Antibody Fv design against UPF0250 protein DKW60_18310

The target is UPF0250 protein DKW60_18310 from Pseudomonadota: MSEEQESLIDFPCDFMIKAMGKTDSDFHQNVVEIGHRHDPKFDVTRIVARESKNGTYTSLSVTVYAESKPHLDKIYQDLFDNEHVLWAL

The starting Fv, with each chain numbered sequentially: VH: QVQLQQSGPELVRPGVSVKISCKGSGYDLEDDEIHWVKQSHAESLEWIGVIDLDDGKTNYNQKFKDKATMTVDISSSTAYLELARLTSEDSAIYYCARNNVYEKYLDYWGQGTLVTVSS VL: DIVMTQTPKFLLVSAGDKVTITCKASQSILALLTWYQQKPGQSPKLLIYYASRRYTGVPDRFTGSGYGTDFTFTISTVQAEDLAVYFCQQQFTEVSTFGGGTKVEIK

Predicted starting complex, target first:
């Protein structure tokens, strides 16, 4: 998250993260697990999935309740540490 | 395996335009983008922009918006970079490089095209 | 545009030394940072992507780390064949930018 974007965010808030992974993998399940770990109110209604044209890749738009910048950064770090997450924005 | 073959070196006079080609093989045309990068000396890489091989959509570095035009011929798997109204500051090696739109890294690079603008 | 400040600009080392190169982004780019190697007369070659992931075929001596604004690239035991210019690149924003490069020379 950029310094300028962070200065415009009023925490706590619902924050949307876009993550990318391969469709035929544990990607979706791992993102759900990360969401539950960091947001006690997280559930499946907070994820919107879209597949690539040929179905090889899946993007997940994941809304998390972020309490602070350090909290949001921890969520991003867990996503980037996960082998099934290609990237997150 | 993806291979990118660029057109040969150009020696041109100031004020003319040049068009560089980048022909690919082994692409997934549906999912690939071509990036263009300028190298004016050994320790200077500048990103010019990117063109989507599926629909020809472009994004440019504002510095190059009035200098460079990127196009694609989907039927021949060839991307093009046109540089307009050349000056000595445009003398450089120009690279094309490939990016899968669902991944964020440039894993295949063309061999580079040397453009020399002489007075 | 995101400015990528790469240091040092130049390293003269002996074979077997550890090489450390850093890139600092002017704003957070999460982990969307790539490291390239460019040997004399060659095109850039991808080594590390997403800050820390080694591309296929890249020797174990090349590693990367970092998150946010501060990133590190390391050659644990430099070899004569590692003579090159090394570049970082961010692809976090639509307009991508490169670091200024680090030339590594071997005594």
């Amino acid at each position: 998250m950029s310094e300028e974007q962070e200065s415009l965010i009023d925490f706590p808030c619902d924050f949307m993260i876009k993550a990318m992974g391969k469709t035929d993998s544990d990607f979706h399940q791992n993102v759900v697990e990360i969401g539950h770990r960091h947001d006690p109110k997280f559930d499946v209604t907070r994820i919107v999935a879209r597949e690539s044209k040929n179905g090889t890749y899946t993007s997940l738009s994941v809304t998390v309740y972020a309490e602070s910048k350090p909290h949001l950064d921890k969520i991003y770090q867990d996503l980037f540490d996960n082998e099934h997450v290609l990237w997150a924005l | 395996q993806v291979q990118l073959q660029q057109s040969g070196p150009e020696l041109v006079r100031p004020g003319v335009s040049v068009k560089i080609s980048c022909k690919g093989s082994g692409y997934d045309l549906e999912d690939d983008e071509i990036h263009w990068v300028k190298q004016s000396h050994a320790e200077s890489l500048e990103w010019i922009g990117v063109i989507d091989l599926d629909d020809g959509k472009t994004n440019y570095n504002q510095k190059f918006k009035d200098k460079a035009t990127m196009t694609v011929d989907i039927s021949s798997s060839t991307a093009y970079l046109e540089l307009a109204r050349l000056t000595s500051e445009d003398s450089a090696i120009y690279y094309c490089a490939r990016n899968n739109v669902y991944e964020k890294y440039l894993d295949y690079w063309g061999q580079g095209t040397l453009v020399t603008v002489s007075s | 545009d995101i400015v990528m400040t790469q240091t040092p600009k130049f390293l003269l080392v002996s074979a077997g030394d550890k090489v450390t190169i850093t890139c600092k982004a002017s704003q957070s780019i999460l982990a969307l940072l790539t490291w390239y190697q460019q040997k004399p007369g060659q095109s850039p070659k991808l080594l590390i992507y997403y800050a820390s992931r080694r591309y296929t075929g890249v020797p174990d001596r090349f590693t990367g780390s970092g998150y946010g604004t501060d990133f590190t690239f390391t050659i644990s035991t430099v070899q004569a064949e590692d003579l090159a210019v090394y570049f970082c690149q961010q692809q976090f924003t639509e307009v991508s930018t490169f670091g200024g490069g680090t030339k590594v020379e071997i005594k």

All structures and outcomes here are computed predictions, and none has been tested experimentally.

Trial 1. Light-chain L32V shortens a CDR-L1 leucine that rests against target F80, W87 and L89. If tested, it should come out level with the starting design, which remains the incumbent. The valine only grazes target A88 and L89, while light-chain Y50 gains contact with target F80 and the A88 backbone, perhaps offsetting the lost packing.

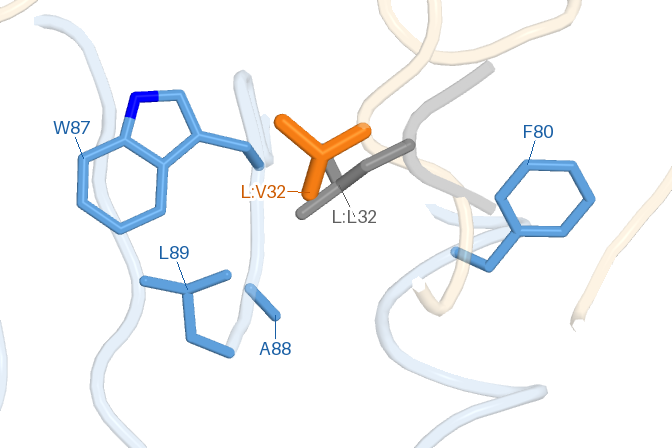
Light-chain L32V beside target F80, W87, A88 and L89, with the old side chain gray, the new one orange and target residues blue. These views use one predicted model apiece and draw its polar contacts as dashes; the text goes by what most predictions agree on, which may be fewer bonds.

Trial 2. Light-chain A31V adds branching to a CDR-L1 alanine that touches target F80. For this variant, predicted affinity declines sharply, and the alanine stays. No reliable bound structure emerges, but a plausible reason is that valine crowds a close approach to the target's ring.

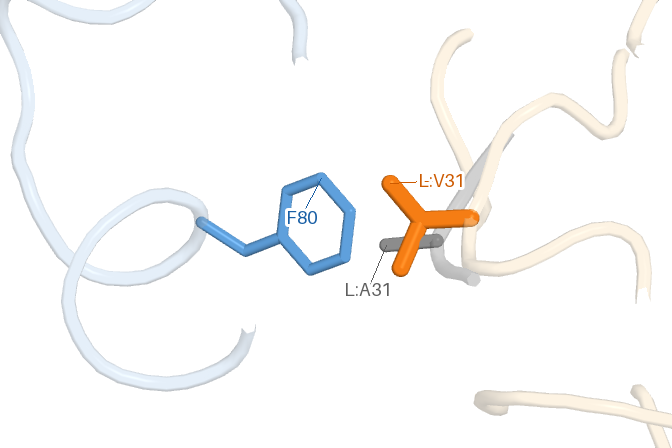
Light-chain A31V with target F80.

Trial 3. Light-chain R53Y replaces a CDR-L2 arginine that hydrogen-bonds to the backbone of target F80, N82 and V85. The predicted call is reduced binding, so the incumbent stands. The tyrosine cannot be placed with confidence. In this design, the loop may depend on the arginine's bonds to hold it against the target.

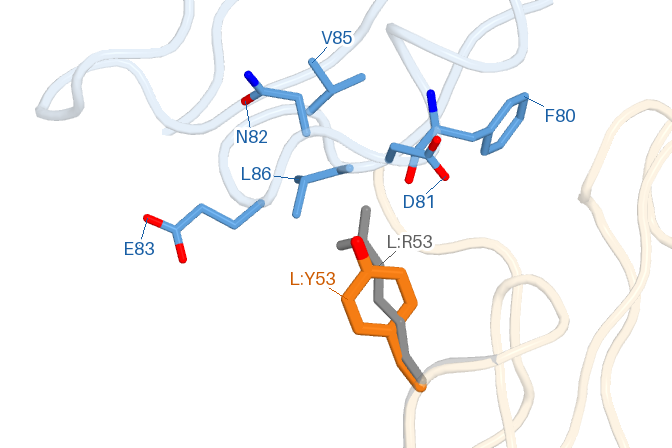
Light-chain R53Y, laid onto the earlier design's pose, with target F80, N82, E83, V85 and L86.

Trial 4. Light-chain A31L puts a longer side chain in place of the alanine beside target F80. Adding it should make binding weaker, and it is dropped. The modelled complex is uncertain. Bulk may again be the difficulty, with leucine less costly than valine because it branches farther from the backbone.

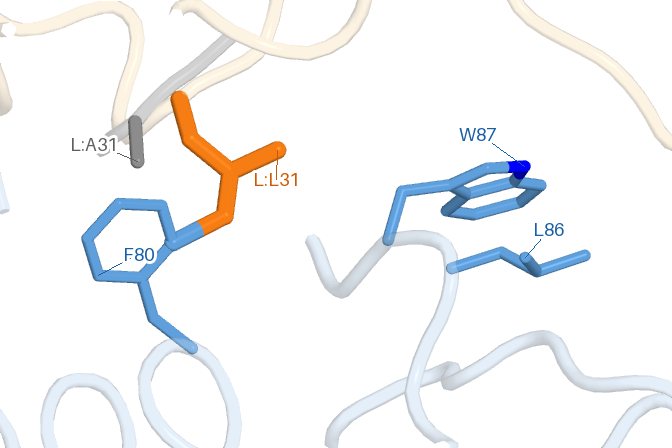
Light-chain A31L with target F80, L86 and W87.

Trial 5. Heavy-chain Y102M changes a CDR-H3 tyrosine that lies against target M20, S52 and Y57 and makes a backbone hydrogen bond to target W87. If tested, it should fall far behind the incumbent, so the tyrosine stays. There is no dependable pose to inspect, though flexible methionine probably makes a poor substitute for a flat ring with a polar edge.

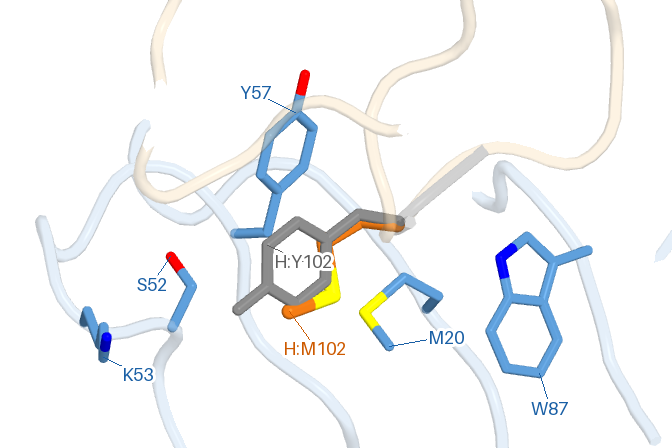
Heavy-chain Y102M with target M20, S52, Y57 and W87.

Trial 6. Light-chain L30V trims a CDR-L1 leucine that contacts target M1, Y76, F80 and L89. Computed affinity declines, and the substitution is set aside. Its new contacts are unresolved, but valine may lack the reach or shape to cover this hydrophobic patch.

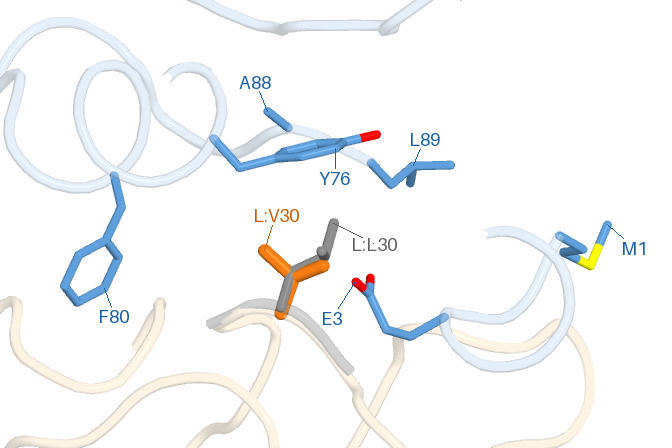
Light-chain L30V with target M1, Y76, F80 and L89.

Trial 7. Heavy-chain K104P replaces a CDR-H3 lysine that lies along target W87. The prediction is greatly reduced binding, and the lysine is retained. The variant has no well-defined pose. Proline both removes a long aliphatic side chain and restricts the backbone, so either lost packing or a distorted loop could be responsible.

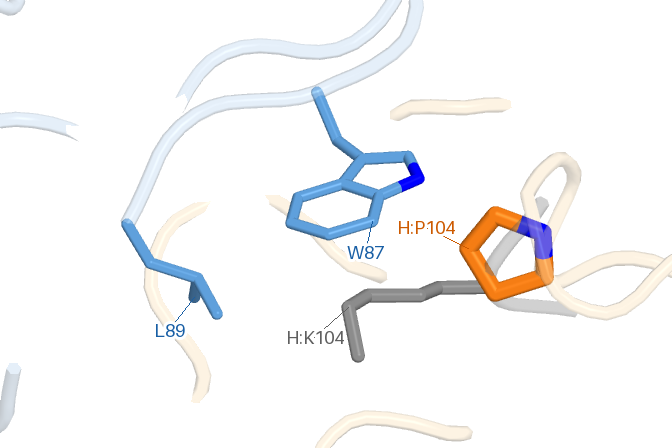
Heavy-chain K104P with target W87 and L89.

Trial 8. Heavy-chain Y102F removes just the hydroxyl from the tyrosine set against target M20, S52 and Y57. This should make binding much weaker, and it is not kept. No trustworthy complex is available to explain the size of the loss. A ring alone appears insufficient, suggesting that polarity matters here too.

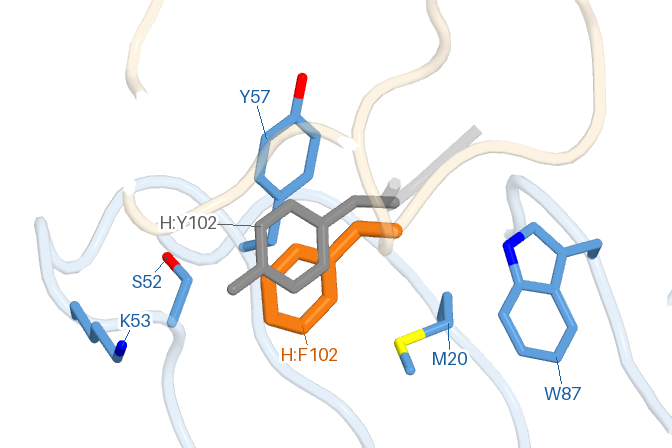
Heavy-chain Y102F with target M20, S52, Y57 and W87.

Trial 9. Light-chain R53L puts leucine where arginine bonds to the backbone of target F80, N82 and V85. In a test it should finish far behind the incumbent, which stays. Its placement is uncertain, but a leucine side chain cannot donate hydrogen bonds and probably leaves that backbone without a partner.

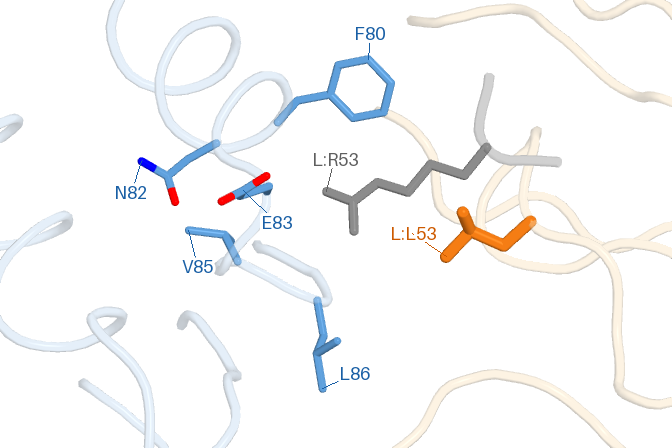
Light-chain R53L with target F80, N82, E83 and V85.

Trial 10. Light-chain S52K lengthens a CDR-L2 serine that has no lasting contact with the target. Predicted affinity improves, and this variant becomes the incumbent. The lysine leans on target F80 and hydrogen-bonds to its backbone. Light-chain Y50 also gains contact with F80 and a bond to the target A88 backbone, while light-chain L30 and L32 leave F80. The benefit probably comes from a fuller engagement of CDR-L2.

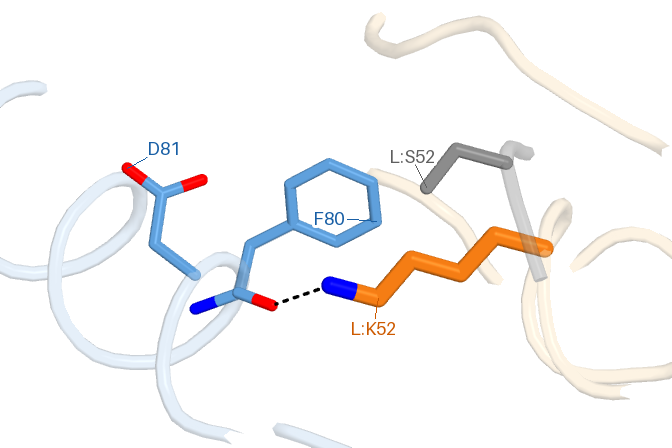
Light-chain S52K with target F80 and D81.

Trial 11. Heavy-chain D31E/N99Q/E103L changes two loops. In CDR-H1, D31 only brushes target K53; in CDR-H3, N99 has no stable target contact, while E103 hydrogen-bonds to target Y57 and touches Y57 and L86. The predicted call is enhanced binding, and all three substitutions join the incumbent. Heavy-chain E31 bonds to target S52 and N54 and to the backbone of K53 and N54. Heavy-chain L103 keeps the packing against target Y57, and heavy-chain Q99 remains unengaged. Glutamate's longer reach is an attractive explanation, but the individual contributions cannot be separated.

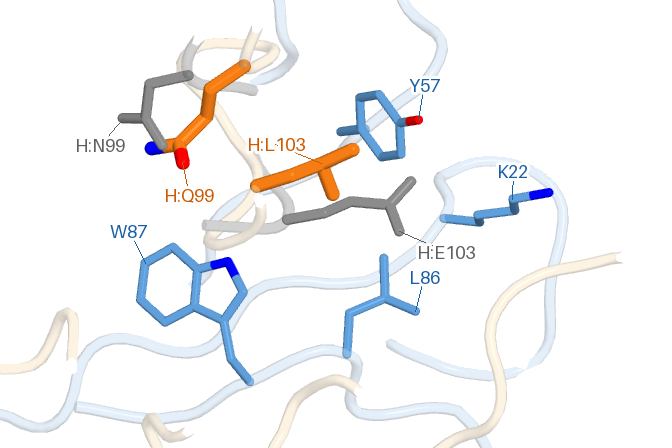
Heavy-chain N99Q/E103L with target K22, Y57, L86 and W87.

Trial 12. Light-chain L30I/Y50S/R53N alters CDR-L1 and CDR-L2. The leucine touches target M1, Y76 and L89; the tyrosine covers target F80, L86 and W87 and bonds to the A88 backbone; the arginine now bonds to the backbone of target N82, E83 and V85. Adding this set should make binding much weaker, and it is discarded. Isoleucine still meets target Y76 and L89, but serine offers only a bond to the target L86 backbone, and asparagine scarcely reaches L86. Shrinking the CDR-L2 side chains likely costs both packing and hydrogen bonds, though no single substitution can be blamed.

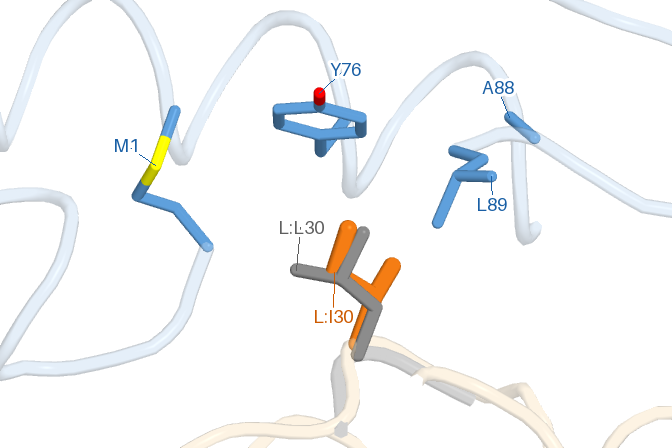
Light-chain L30I with target M1, Y76, A88 and L89.

Trial 13. Heavy-chain Y102H exchanges the tyrosine ring against target M20, S52 and Y57 for an imidazole. If tested, it should come out about even with the incumbent, so the tyrosine remains. Histidine preserves that packing and the backbone bond to target W87. Alongside methionine and phenylalanine, tried in an earlier background, this suggests that the site prefers a ring carrying a polar group.

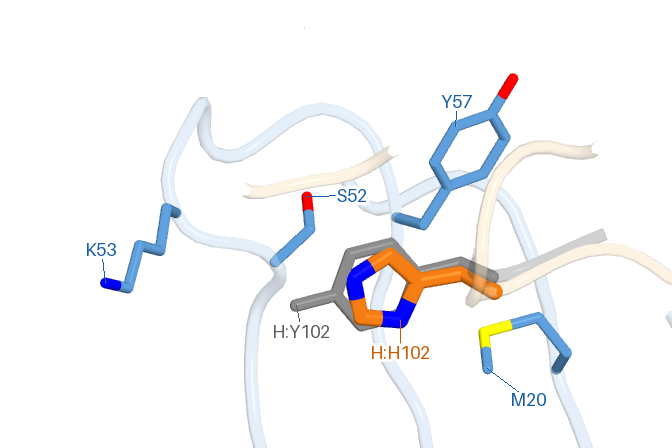
Heavy-chain Y102H with target M20, S52, K53 and Y57.

Trial 14. Heavy-chain D54H replaces a CDR-H2 aspartate that forms a salt bridge with target K53. Modelled affinity holds steady, and the incumbent is unchanged. Histidine makes no persistent contact, while heavy-chain Y102 picks up target E51. The salt bridge may be worth little, or adjustments nearby may compensate for it.

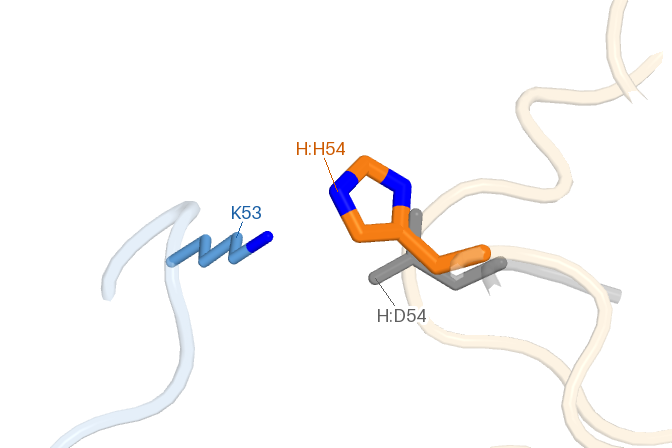
Heavy-chain D54H with target K53.

Trial 15. Light-chain A31M/Y50F/R53F changes the alanine beside target F80, the tyrosine bonded to the target A88 backbone, and the arginine bonded to the backbone of target N82, E83 and V85. The prediction is reduced binding, and none is carried forward. Methionine contacts target F80, W87 and A88, and both phenylalanines meet target L86, but those backbone bonds disappear. Hydrophobic contact seemingly fails to replace them, although methionine's bulk could also contribute.

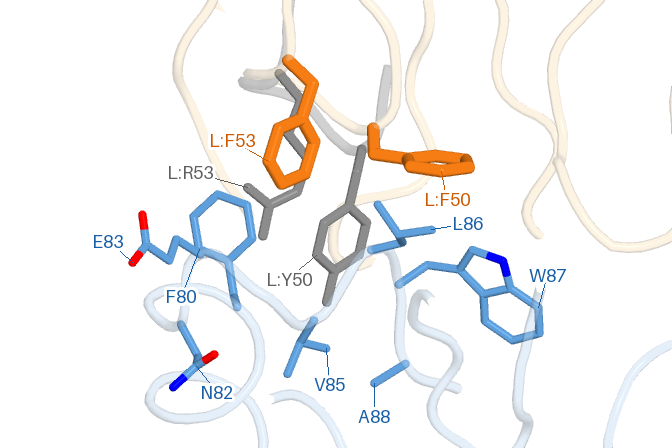
Light-chain Y50F/R53F with target N82, E83, V85, L86, W87 and A88.

Trial 16. Light-chain S28K replaces a CDR-L1 serine that hydrogen-bonds to the backbone of target M1. Adding it should leave binding about the same, and it is not adopted. The lysine loses that bond and sits near the like charge of target K69. This edge of the interface is probably loose enough to absorb both changes.

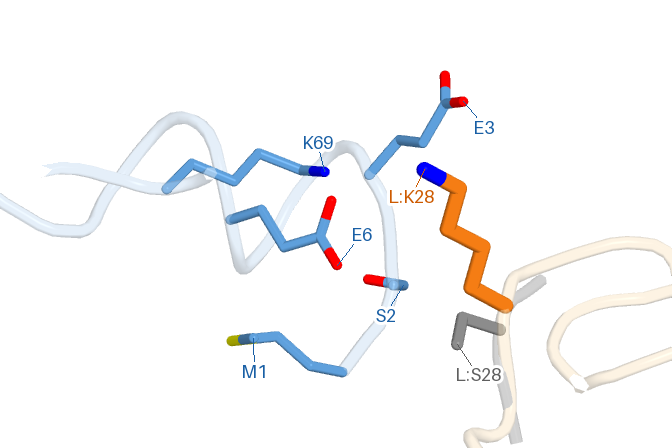
Light-chain S28K with target M1, E3, E6 and K69.

Trial 17. Light-chain L32I reshapes the leucine that now rests on target W87 and L89. If tested, it should tie with the incumbent, which is retained. Isoleucine makes only glancing contact with target W87, A88 and L89. As with valine, the result suggests that close packing here is dispensable.

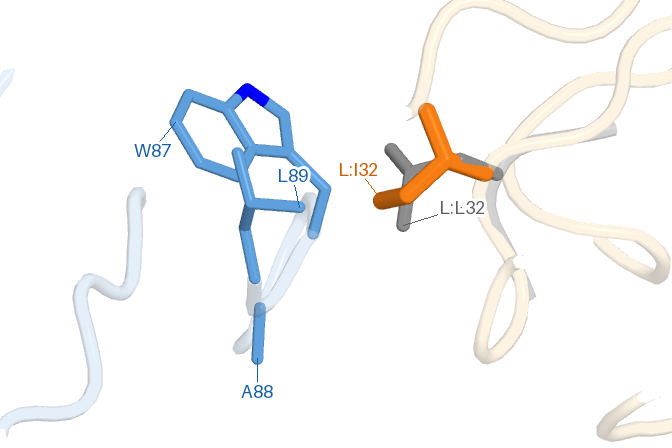
Light-chain L32I with target W87, A88 and L89.

Trial 18. Light-chain R53Y is made in the current incumbent, whose arginine bonds to the backbone of target N82, E83 and V85. Predicted affinity improves, and the substitution is kept. Tyrosine maintains those bonds and adds packing against target L86, apparently combining a useful hydroxyl with a useful ring. The same substitution loses in trial 3, so context matters. Neighboring light-chain K52 may now secure the loop at target F80, though the heavy chain has also changed.

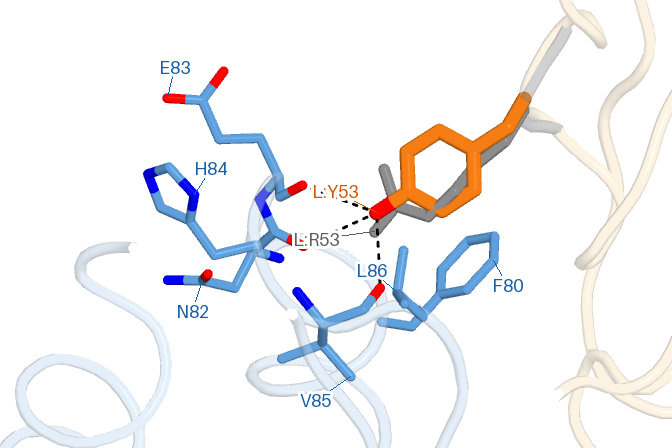
Light-chain R53Y with target F80, N82, E83, V85 and L86.

The best design carries heavy-chain D31E/N99Q/E103L and light-chain S52K/R53Y. Its interface is modelled with confidence, and it is predicted to bind far better than the start.

Its sequence is: VH: QVQLQQSGPELVRPGVSVKISCKGSGYDLEEDEIHWVKQSHAESLEWIGVIDLDDGKTNYNQKFKDKATMTVDISSSTAYLELARLTSEDSAIYYCARQNVYLKYLDYWGQGTLVTVSS VL: DIVMTQTPKFLLVSAGDKVTITCKASQSILALLTWYQQKPGQSPKLLIYYAKYRYTGVPDRFTGSGYGTDFTFTISTVQAEDLAVYFCQQQFTEVSTFGGGTKVEIK

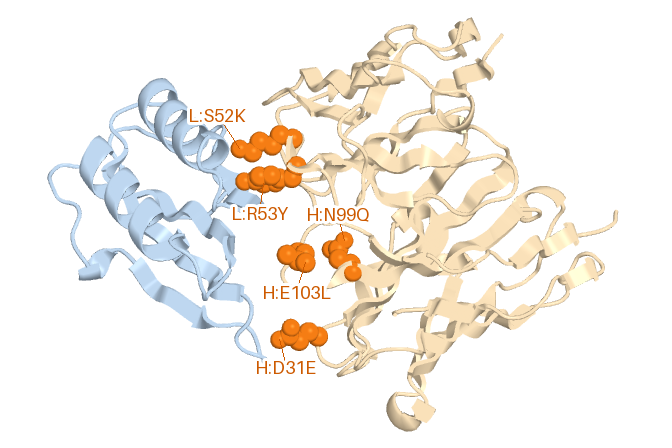
The final complex, with the target pale blue, the binder pale orange and side chains that differ from the start as orange spheres.

The predictions favor a binder that covers target F80, L86, W87 and L89 while hydrogen-bonding to the nearby backbone. CDR-L2 carries much of this through light-chain Y50, K52 and Y53, each a large side chain with a polar tip. Tyrosine at light-chain position 53 is favored only in the later background, and arginine is preferred in the starting one. In CDR-L1, the favored residues are leucine at position 30 and a small alanine at 31, while position 32 accepts valine or isoleucine.

On the heavy chain, the predictions favor a polar aromatic residue at 102, either tyrosine or histidine, against target M20, S52 and Y57, with lysine retained at 104 beside target W87. Heavy-chain E31, Q99 and L103 are supported as a set, with the glutamate reaching the target loop from S52 to N54. Heavy-chain position 54 and light-chain position 28 each tolerate the one substitution tried. The changes to avoid are proline at heavy-chain 104, nonpolar replacements at heavy-chain 102 or light-chain 53, added bulk at light-chain 31, a shorter residue at light-chain 30, and combinations that shrink light-chain 50 and 53 or strip away their hydrogen-bonding groups.